Substitutions in a nanobody against a DUF2922 protein

The target is a DUF2922 domain-containing protein from Eubacteriales.

Target sequence: MAQTLEMVFKTGQGRTYRITLDDPRLDLQPAEVKAFMDLVISVNPFDIEGGLVEIAEANIIDTEVQPLQLV

Starting nanobody, numbered sequentially along the chain: EVQLVESGGGLVQPGGSLTLSCAASGFLDSRAYLAWYRQAPGKKRELVAGISHRGRTGYMDSVKGRFTISRDNAKNSVYLQMNSLRAEDTAVYYCAALTFIDEIRNKVRRYWGQGTLVTVSS

The two are predicted to dock like this:
């Protein structure tokens, strides 16, 4: 089972900005996610119009792959 | 592929200073977001400071005014200057880098170093 962390921010232009973290398995606790997103807002590393201004939501996305036998 | 190696940890007296370094090897986009985390014994890993490729910085409240993050893009390195150290700063310190692996889908990956121990003790 693969897990992806989706982080959604509000921008200063009234829009949302979504990023996904491809390997979030270390410490998937809500407080750690919030601290990371708060620091991302403080640093604003992505050069987004209006900047990132607040957290909108965060989600854990679980993906399960069932291989098909093609022979 | 990307490896982060921390150094500079050690034993220091309360009120003392220490500089941590982290060097990246392999391919790391120079636009990566770099950060320091720490994990004290028996506690959860916590974000300490971060720095953007343009030099914008952020700090957790308990270290503001005492710690300074900086980066040297030519050396692919990030630093944490720690001043006025306290016993509660004792932890393993981890370097981290966050970079896009798919800019169309806004997919990022975080790379971790192995950690360096800082002990603040009388």
């Amino acid at each position: 089972m693969a897990q992806t962390l989706e982080m959604v921010f509000k921008t200063g232009q009234g829009r949302t900005y979504r990023i996904t973290l491809d390997d979030p398995r270390l410490d998937l606790q809500p407080a750690e996610v919030k601290a990371f997103m708060d620091l991302v807002i403080s640093v604003n590393p992505f050069d987004i119009e209006g900047g990132l201004v607040e957290i909108a939501e965060a989600n854990i996305i679980d993906t399960e792959v069932q291989p098909l036998q093609l022979v | 592929e990307v490896q982060l190696v921390e150094s500079g940890g050690g034993l220091v007296q309360p009120g003392g200073s220490l500089t941590l370094s982290c060097a990246a090897s392999g391919f790391l986009d120079s636009r990566a977001y770099l950060a320091w985390y720490r994990q004290a014994p028996g506690k959860k890993r916590e974000l300490v400071a971060g720095i953007s490729h343009r030099g914008r910085t952020g700090y957790m409240d308990s270290v503001k005014g005492r710690f300074t993050i900086s980066r040297d893009n030519a050396k692919n390195s990030v630093y944490l200057q720690m001043n006025s150290l306290r016993a509660e700063d004792t932890a393993v310190y981890y370097c981290a880098a966050l970079t896009f692996i798919d800019e169309i889908r806004n997919k990022v990956r975080r790379y971790w170093g192995q950690g360096t121990l800082v002990t603040v003790s009388s």

All structures and binding changes here come from computational prediction, and none is measured in the lab.

The first mutant is N106W. In CDR3, binder Asn106 rests against target Tyr17 and Ile19, hydrogen-bonds to the backbone of target Arg18, and pairs its own backbone with that of target Thr20. Does N106W cost any binding?

Prediction: Yes, a great deal, so the parent sequence stays. The mutant has no reliable binding pose. Tryptophan is probably too bulky to sit so close to the target's strand.

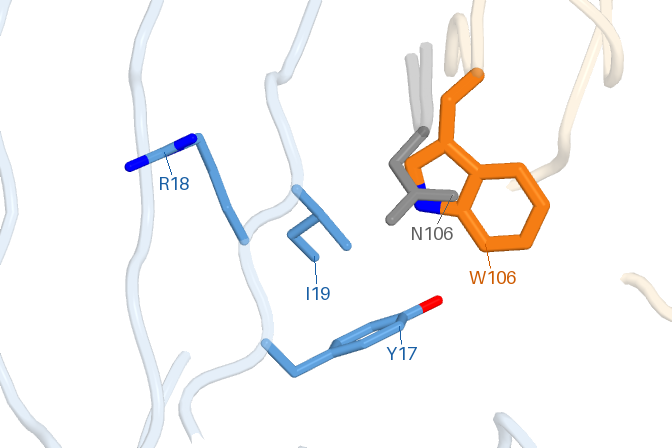
N106W overlaid on the parent's pose, with the old side chain gray, the new one orange, and target Tyr17, Arg18 and Ile19 blue. The close-ups each come from a single predicted structure, whose polar contacts are dashed; the text follows the consensus of the predictions, so the two can differ.

Next come H53N and V108R. Binder His53 in CDR2 grazes target Pro45 and Asp47, while binder Val108 in CDR3 contacts target Leu21 and forms backbone hydrogen bonds with target Thr20 and Asp22. Would this mutant bind less well than the parent?

Prediction: Yes, less well, and its placement is uncertain. A long, charged arginine may suit the nonpolar surface at target Leu21 poorly, though H53N could contribute.

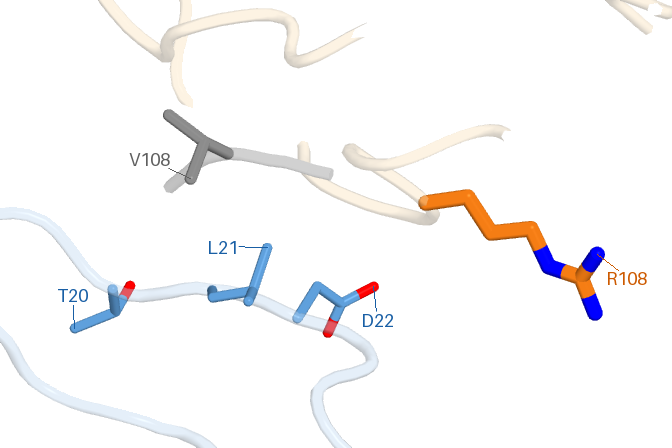
V108R overlaid on the parent's pose, beside target Thr20, Leu21 and Asp22.

R56T is paired with L98R. Binder Arg56 in CDR2 lies against target Val43 and hydrogen-bonds to the backbone there and at Asn44. Binder Leu98 in CDR3 lightly touches target Leu21, Phe36 and Phe46. Is the pair likely to strengthen binding?

Prediction: No, it probably weakens it greatly. No dependable pose emerges. Threonine may be too short to reach the target backbone, and the new arginine would bring charge among hydrophobic residues.

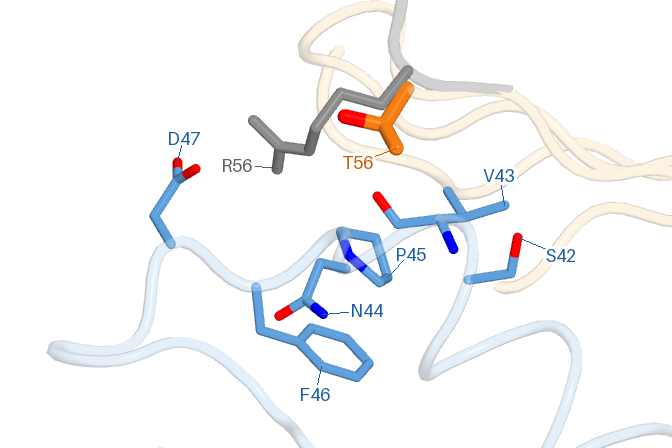
R56T overlaid on the parent's pose, with target residues Ser42 through Asp47.

L98V and N106P alter the same binder leucine, near target Phe36, and the binder asparagine lying along target Tyr17 to Thr20. Is this mutant better, worse or tied?

Prediction: Far worse, with no convincing placement. Proline lacks a backbone NH and restricts the chain's shape, so it may disrupt pairing with target Thr20. The shorter valine could also matter.

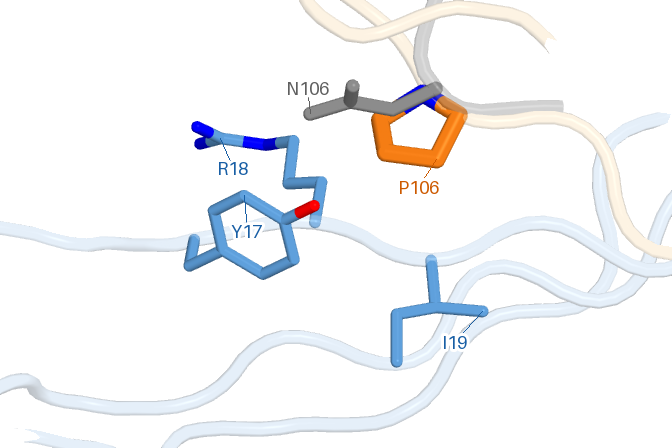
N106P with target Tyr17, Arg18 and Ile19.

R31A comes with K107Y. Binder Arg31 in CDR1 brushes target Asp47, and binder Lys107 in CDR3 sits against target Asp22 in a salt bridge. Would skipping this mutant mean missing a better binder?

Prediction: Yes, it binds better and becomes the parent sequence. Binder Ala31 makes no lasting contact, while Tyr107 leans on target Thr20. Aromatic packing may compensate for the salt bridge, or removing the arginine may help.

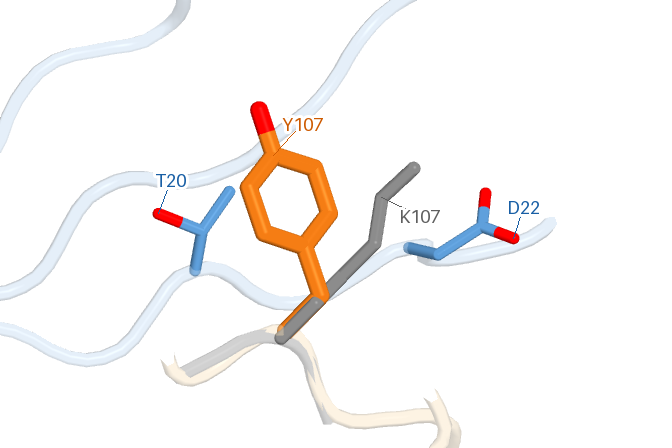
K107Y with target Thr20 and Asp22.

V108A trims the binder valine that contacts target Leu21 and pairs with the neighboring target backbone. Does it cost any binding?

Prediction: Yes, the loss is large, and the pose becomes uncertain. Alanine can make the same backbone hydrogen bonds, so the result suggests that valine's nonpolar bulk holds this segment in place.

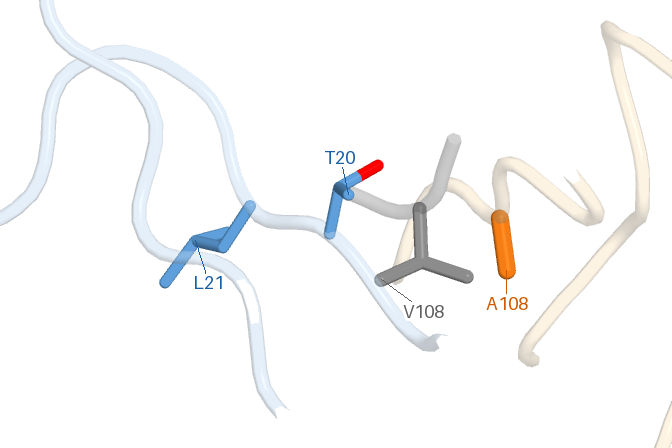
V108A with target Thr20 and Leu21.

T57I and Y107A replace binder Thr57, which skims target Ser42 and Val43 from CDR2, and binder Tyr107, which rests on target Thr20. Would this mutant bind less well than the parent?

Prediction: Yes, much less well. It cannot be placed with confidence. Alanine probably offers the target strand too little contact, and isoleucine may fit poorly beside the target helix.

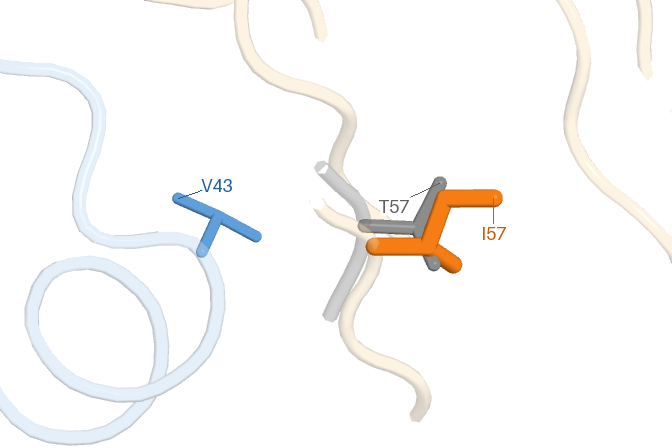
T57I with target Val43.

Y107R exchanges that same binder tyrosine, against target Thr20, for arginine. Is it likely to strengthen binding?

Prediction: Yes, likely, and it joins the parent sequence. Binder Arg107 forms a salt bridge with target Asp22, as the starting lysine does. Charge pairing appears to be worth more here than tyrosine's packing.

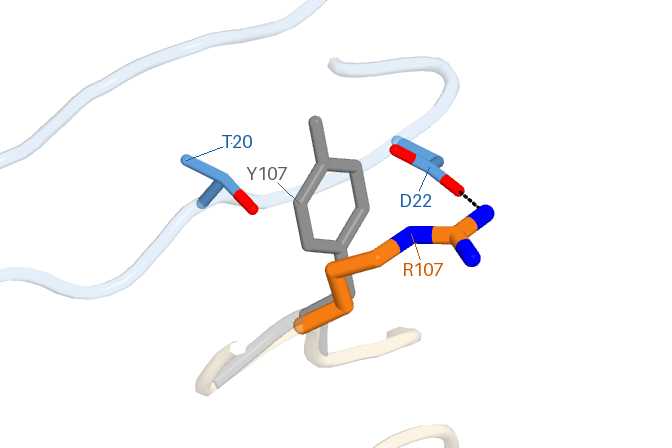
Y107R with target Thr20 and Asp22.

G50L accompanies R109M. Binder Gly50 in CDR2 just reaches target Leu39 and Val43, and binder Arg109 in CDR3 grazes target Leu21. Better, worse or a tie?

Prediction: Worse by a wide margin, without a reliable pose. Leucine may crowd the target helix where glycine leaves room, although losing a positive charge near target Asp22 could also hurt.

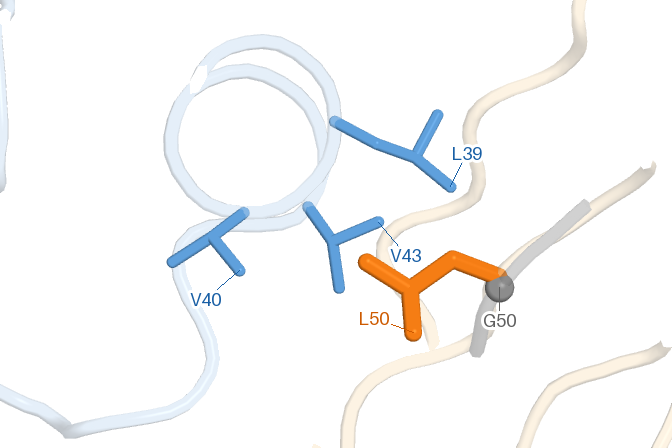
G50L overlaid on the parent's pose, beside target Leu39, Val40 and Val43.

R56S and L98V shorten two side chains. Binder Arg56 contacts target Val43, bonds to the target backbone and, in this parent, pairs with target Asp47. Binder Leu98 meets target Phe36. Would leaving this mutant out mean missing a better binder?

Prediction: No, binding declines steeply. Binder Ser56 only brushes target Val43, and binder Val98 has no consistent contact. Nearby packing also shifts. Both replacements probably fall short of their partners.

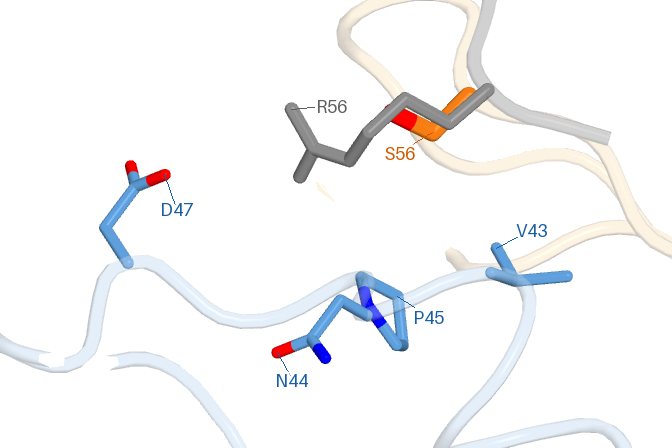
R56S with target Val43, Asn44, Pro45 and Asp47.

N106T replaces the binder asparagine that touches target Tyr17 and Ile19 and bonds to the target backbone at Arg18 and Thr20. Is there a cost in binding?

Prediction: Yes, binding weakens. Binder Thr106 keeps the backbone pairing with target Thr20 but loses the other contacts, while binder Arg105 gains a hydrogen bond to target Tyr17. Threonine branches close to the backbone, a shape that may sit awkwardly here.

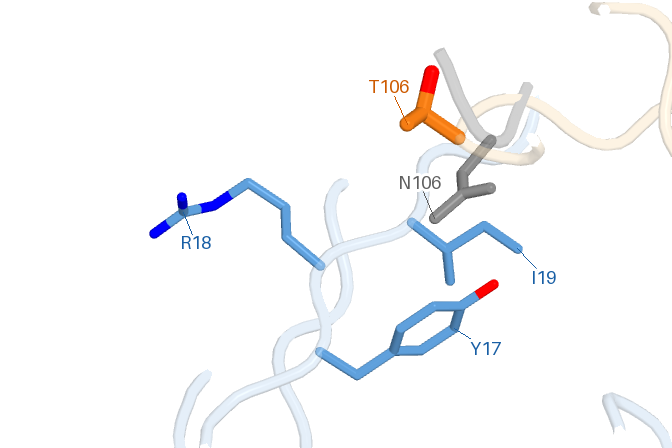
N106T with target Tyr17, Arg18 and Ile19.

T57P is combined with R110M. Binder Thr57 lightly touches target Ser42 and Val43, and binder Arg110 in CDR3 lies on target Leu21. Would this mutant bind less well than the parent?

Prediction: No, it would bind better, and both substitutions enter the parent sequence. Binder Pro57 keeps the light contacts, and Met110 settles against target Phe36. Binder Val108 gains packing with target Ile19 but loses its backbone bond to target Asp22. Framework Lys44 forms a salt bridge with target Asp27, though it also nears the like-charged target Arg25. Methionine plausibly suits the aromatic surface, and proline may stiffen CDR2, but their effects are not separated.

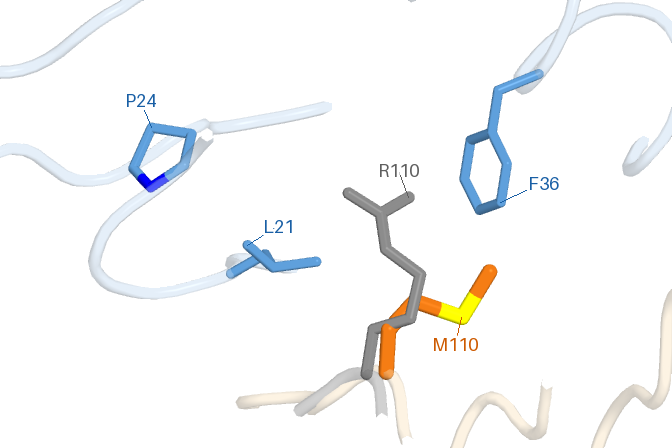
R110M with target Leu21, Pro24 and Phe36.

G58R comes with V108A. Binder Gly58 in CDR2 skims target Leu39, Ser42 and Val43, while binder Val108 contacts target Ile19 and Leu21 and pairs with Thr20 between them. Is stronger binding likely?

Prediction: No, it is probably far weaker, and no trustworthy pose results. V108A alone is damaging in an earlier parent and could explain this. Arginine may add crowding at the helix.

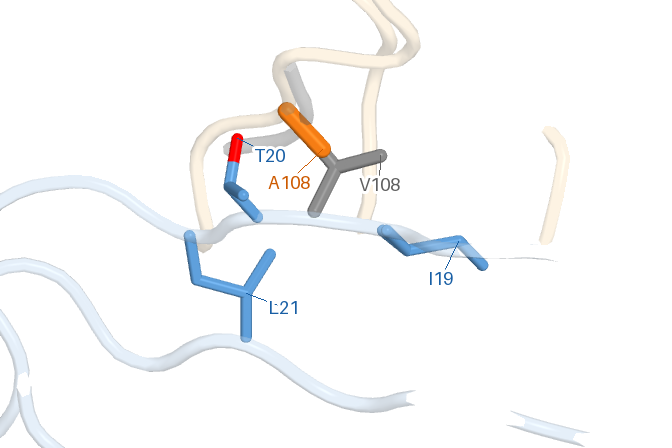
V108A with target Ile19, Thr20 and Leu21.

Y33T removes the ring of binder Tyr33, which reaches from CDR1 to target Val40, Val43 and Pro45. Is the mutant better, worse or tied?

Prediction: Tied, so the parent keeps tyrosine. Binder Thr33 only grazes target Val43 and Pro45, and binder Arg54 loses its salt bridge to target Asp47. Binder Ser52 now meets target Val43, which may partly compensate.

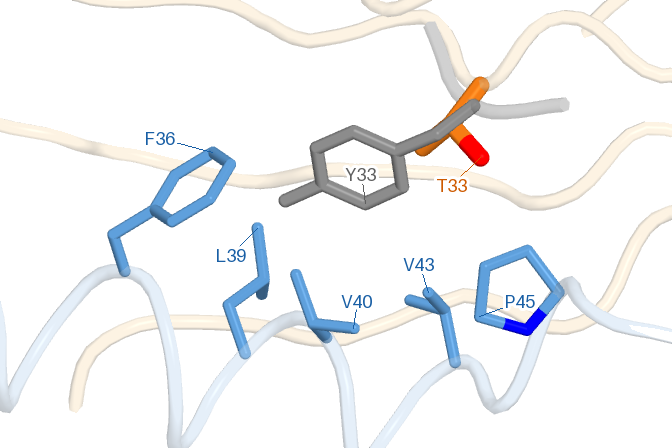
Y33T with target Phe36, Leu39, Val40, Val43 and Pro45.

Y33T now comes with N106A, changing both the binder tyrosine at the target helix and the binder asparagine along target Tyr17 to Thr20. Would passing over this mutant mean missing a better binder?

Prediction: No, it binds about the same, and the parent stays. Binder Thr33 again makes only light contact, and the salt bridges to target Asp27 and Asp47 disappear. Binder Ala106 retains contact with target Ile19 and backbone pairing with target Thr20. A compact fit seems to matter more than asparagine's side-chain hydrogen bond.

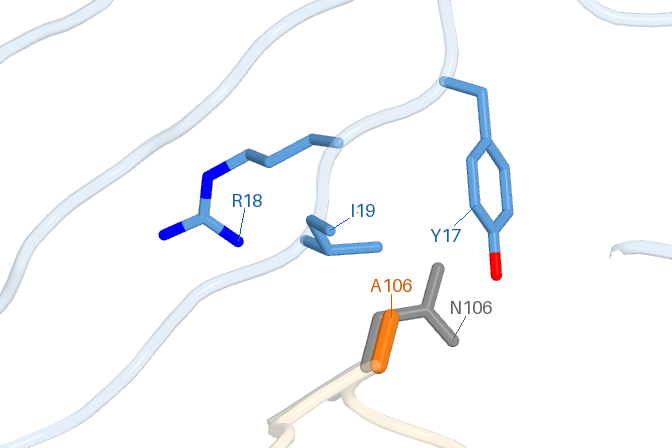
N106A with target Tyr17, Arg18 and Ile19.

G58D puts aspartate where binder Gly58 lies near target Leu39, Ser42 and Val43. Does it cost any binding?

Prediction: Yes, a great deal. No pose is well supported. A carboxylate would probably crowd this largely nonpolar helix face and lose water without gaining a charged partner.

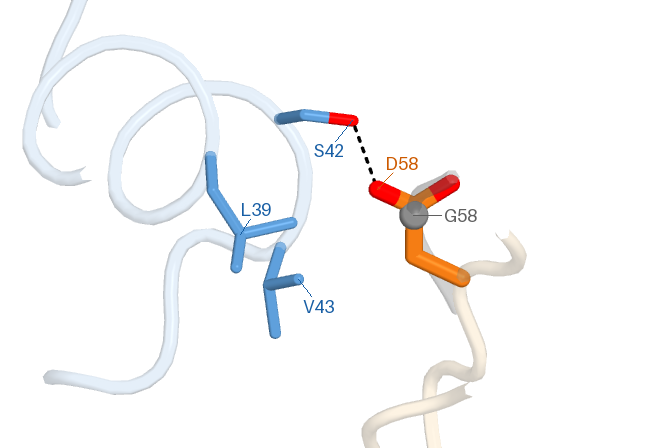
G58D with target Leu39, Ser42 and Val43.

G58E and Y59A change that glycine and its neighbor, binder Tyr59, which brushes target Leu39. Would this mutant bind less well than the parent?

Prediction: Yes, far less well. Binder Glu58 presses against target Leu39 and Ser42, and binder Ala59 makes no stable contact. Binder Arg56 and Leu98 lose packing with the helix, and the salt bridge to target Asp27 goes. Glutamate may wedge the surfaces apart, though Y59A could share the blame.

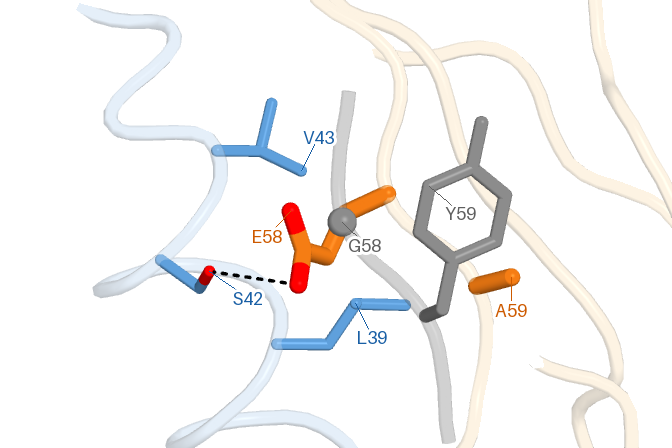
G58E and Y59A with target Leu39, Ser42 and Val43.

A32I is paired with P57F. Binder Ala32 in CDR1 has no regular target contact, and binder Pro57 skims target Ser42 and Val43. Is the pair likely to strengthen binding?

Prediction: No, it probably weakens it sharply. Binder Ile32 gains packing with target Pro45 and Phe46, and binder Phe57 still touches only lightly. Binder Tyr33 gains target Phe36, while binder Phe100 loses target Ile19. These contacts do not readily explain so large a decline.

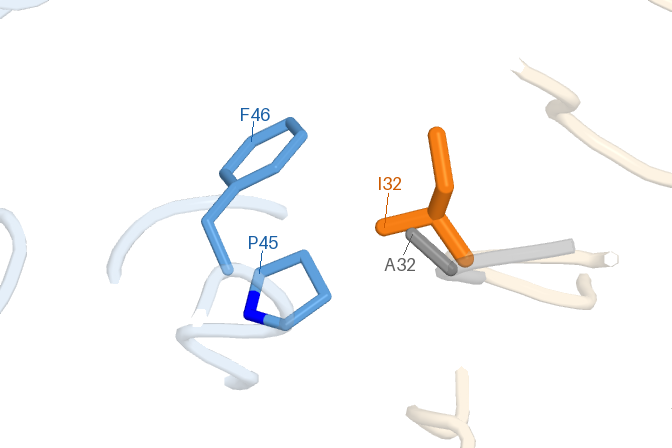
A32I with target Pro45 and Phe46.

R56L accompanies V108T. Binder Arg56 now bonds to the backbone of target Ser42 and rests on target Val43, while binder Val108 lies against target Ile19 and Leu21. Better, worse or a tie?

Prediction: Much worse. Binder Leu56 hardly reaches the helix. Binder Thr108 hydrogen-bonds with target Thr20 and Asp22 but loses valine's packing, and binder Arg109 gains a salt bridge as Lys44 loses one. The new polar contacts apparently cannot replace what the two original side chains supply.

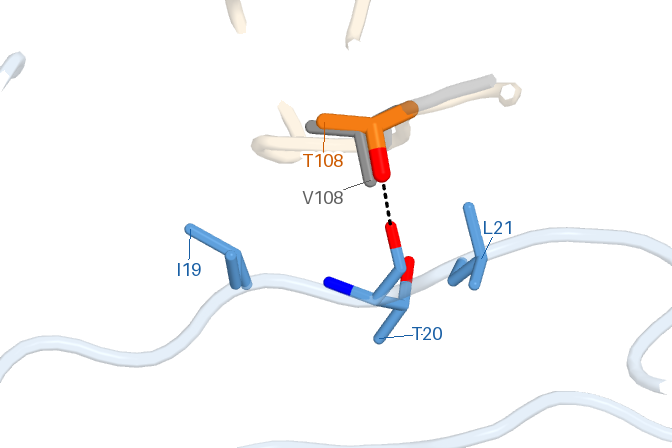
V108T with target Ile19, Thr20 and Leu21.

The best design overall carries R31A, T57P, K107R and R110M relative to the start. It is predicted to bind far better, with moderate confidence in the modelled interface.

Final sequence: EVQLVESGGGLVQPGGSLTLSCAASGFLDSAAYLAWYRQAPGKKRELVAGISHRGRPGYMDSVKGRFTISRDNAKNSVYLQMNSLRAEDTAVYYCAALTFIDEIRNRVRMYWGQGTLVTVSS

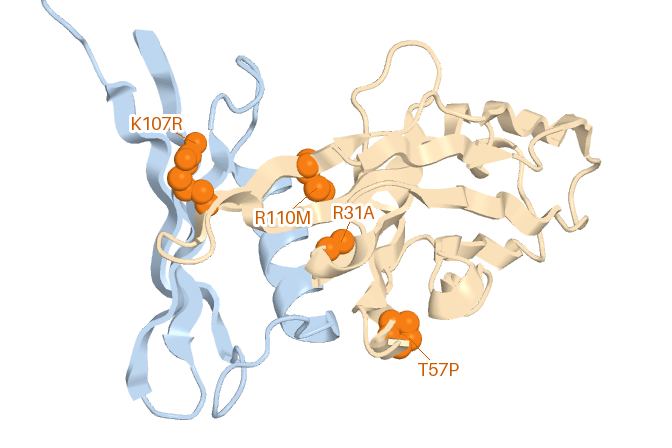
The final complex, with the target pale blue, the binder pale orange and side chains that differ from the start shown as orange spheres.

The predictions favor a binder whose CDR3 pairs with the target backbone at Thr20. Along this stretch of the binder they prefer asparagine or alanine at 106, arginine at 107 facing target Asp22, and valine at 108 against target Ile19 and Leu21. They disfavor tryptophan or threonine at 106 and alanine at 108.

At the target helix, they favor binder Leu98 and Met110 beside target Phe36, binder Arg56 reaching the target backbone, and proline at binder position 57, although all of these rest on paired substitutions. Binder Tyr33 can shrink to threonine at little predicted cost. Binder position 58, and probably 50, is best left as glycine, since every mutant that adds bulk or charge there is predicted to bind far less well.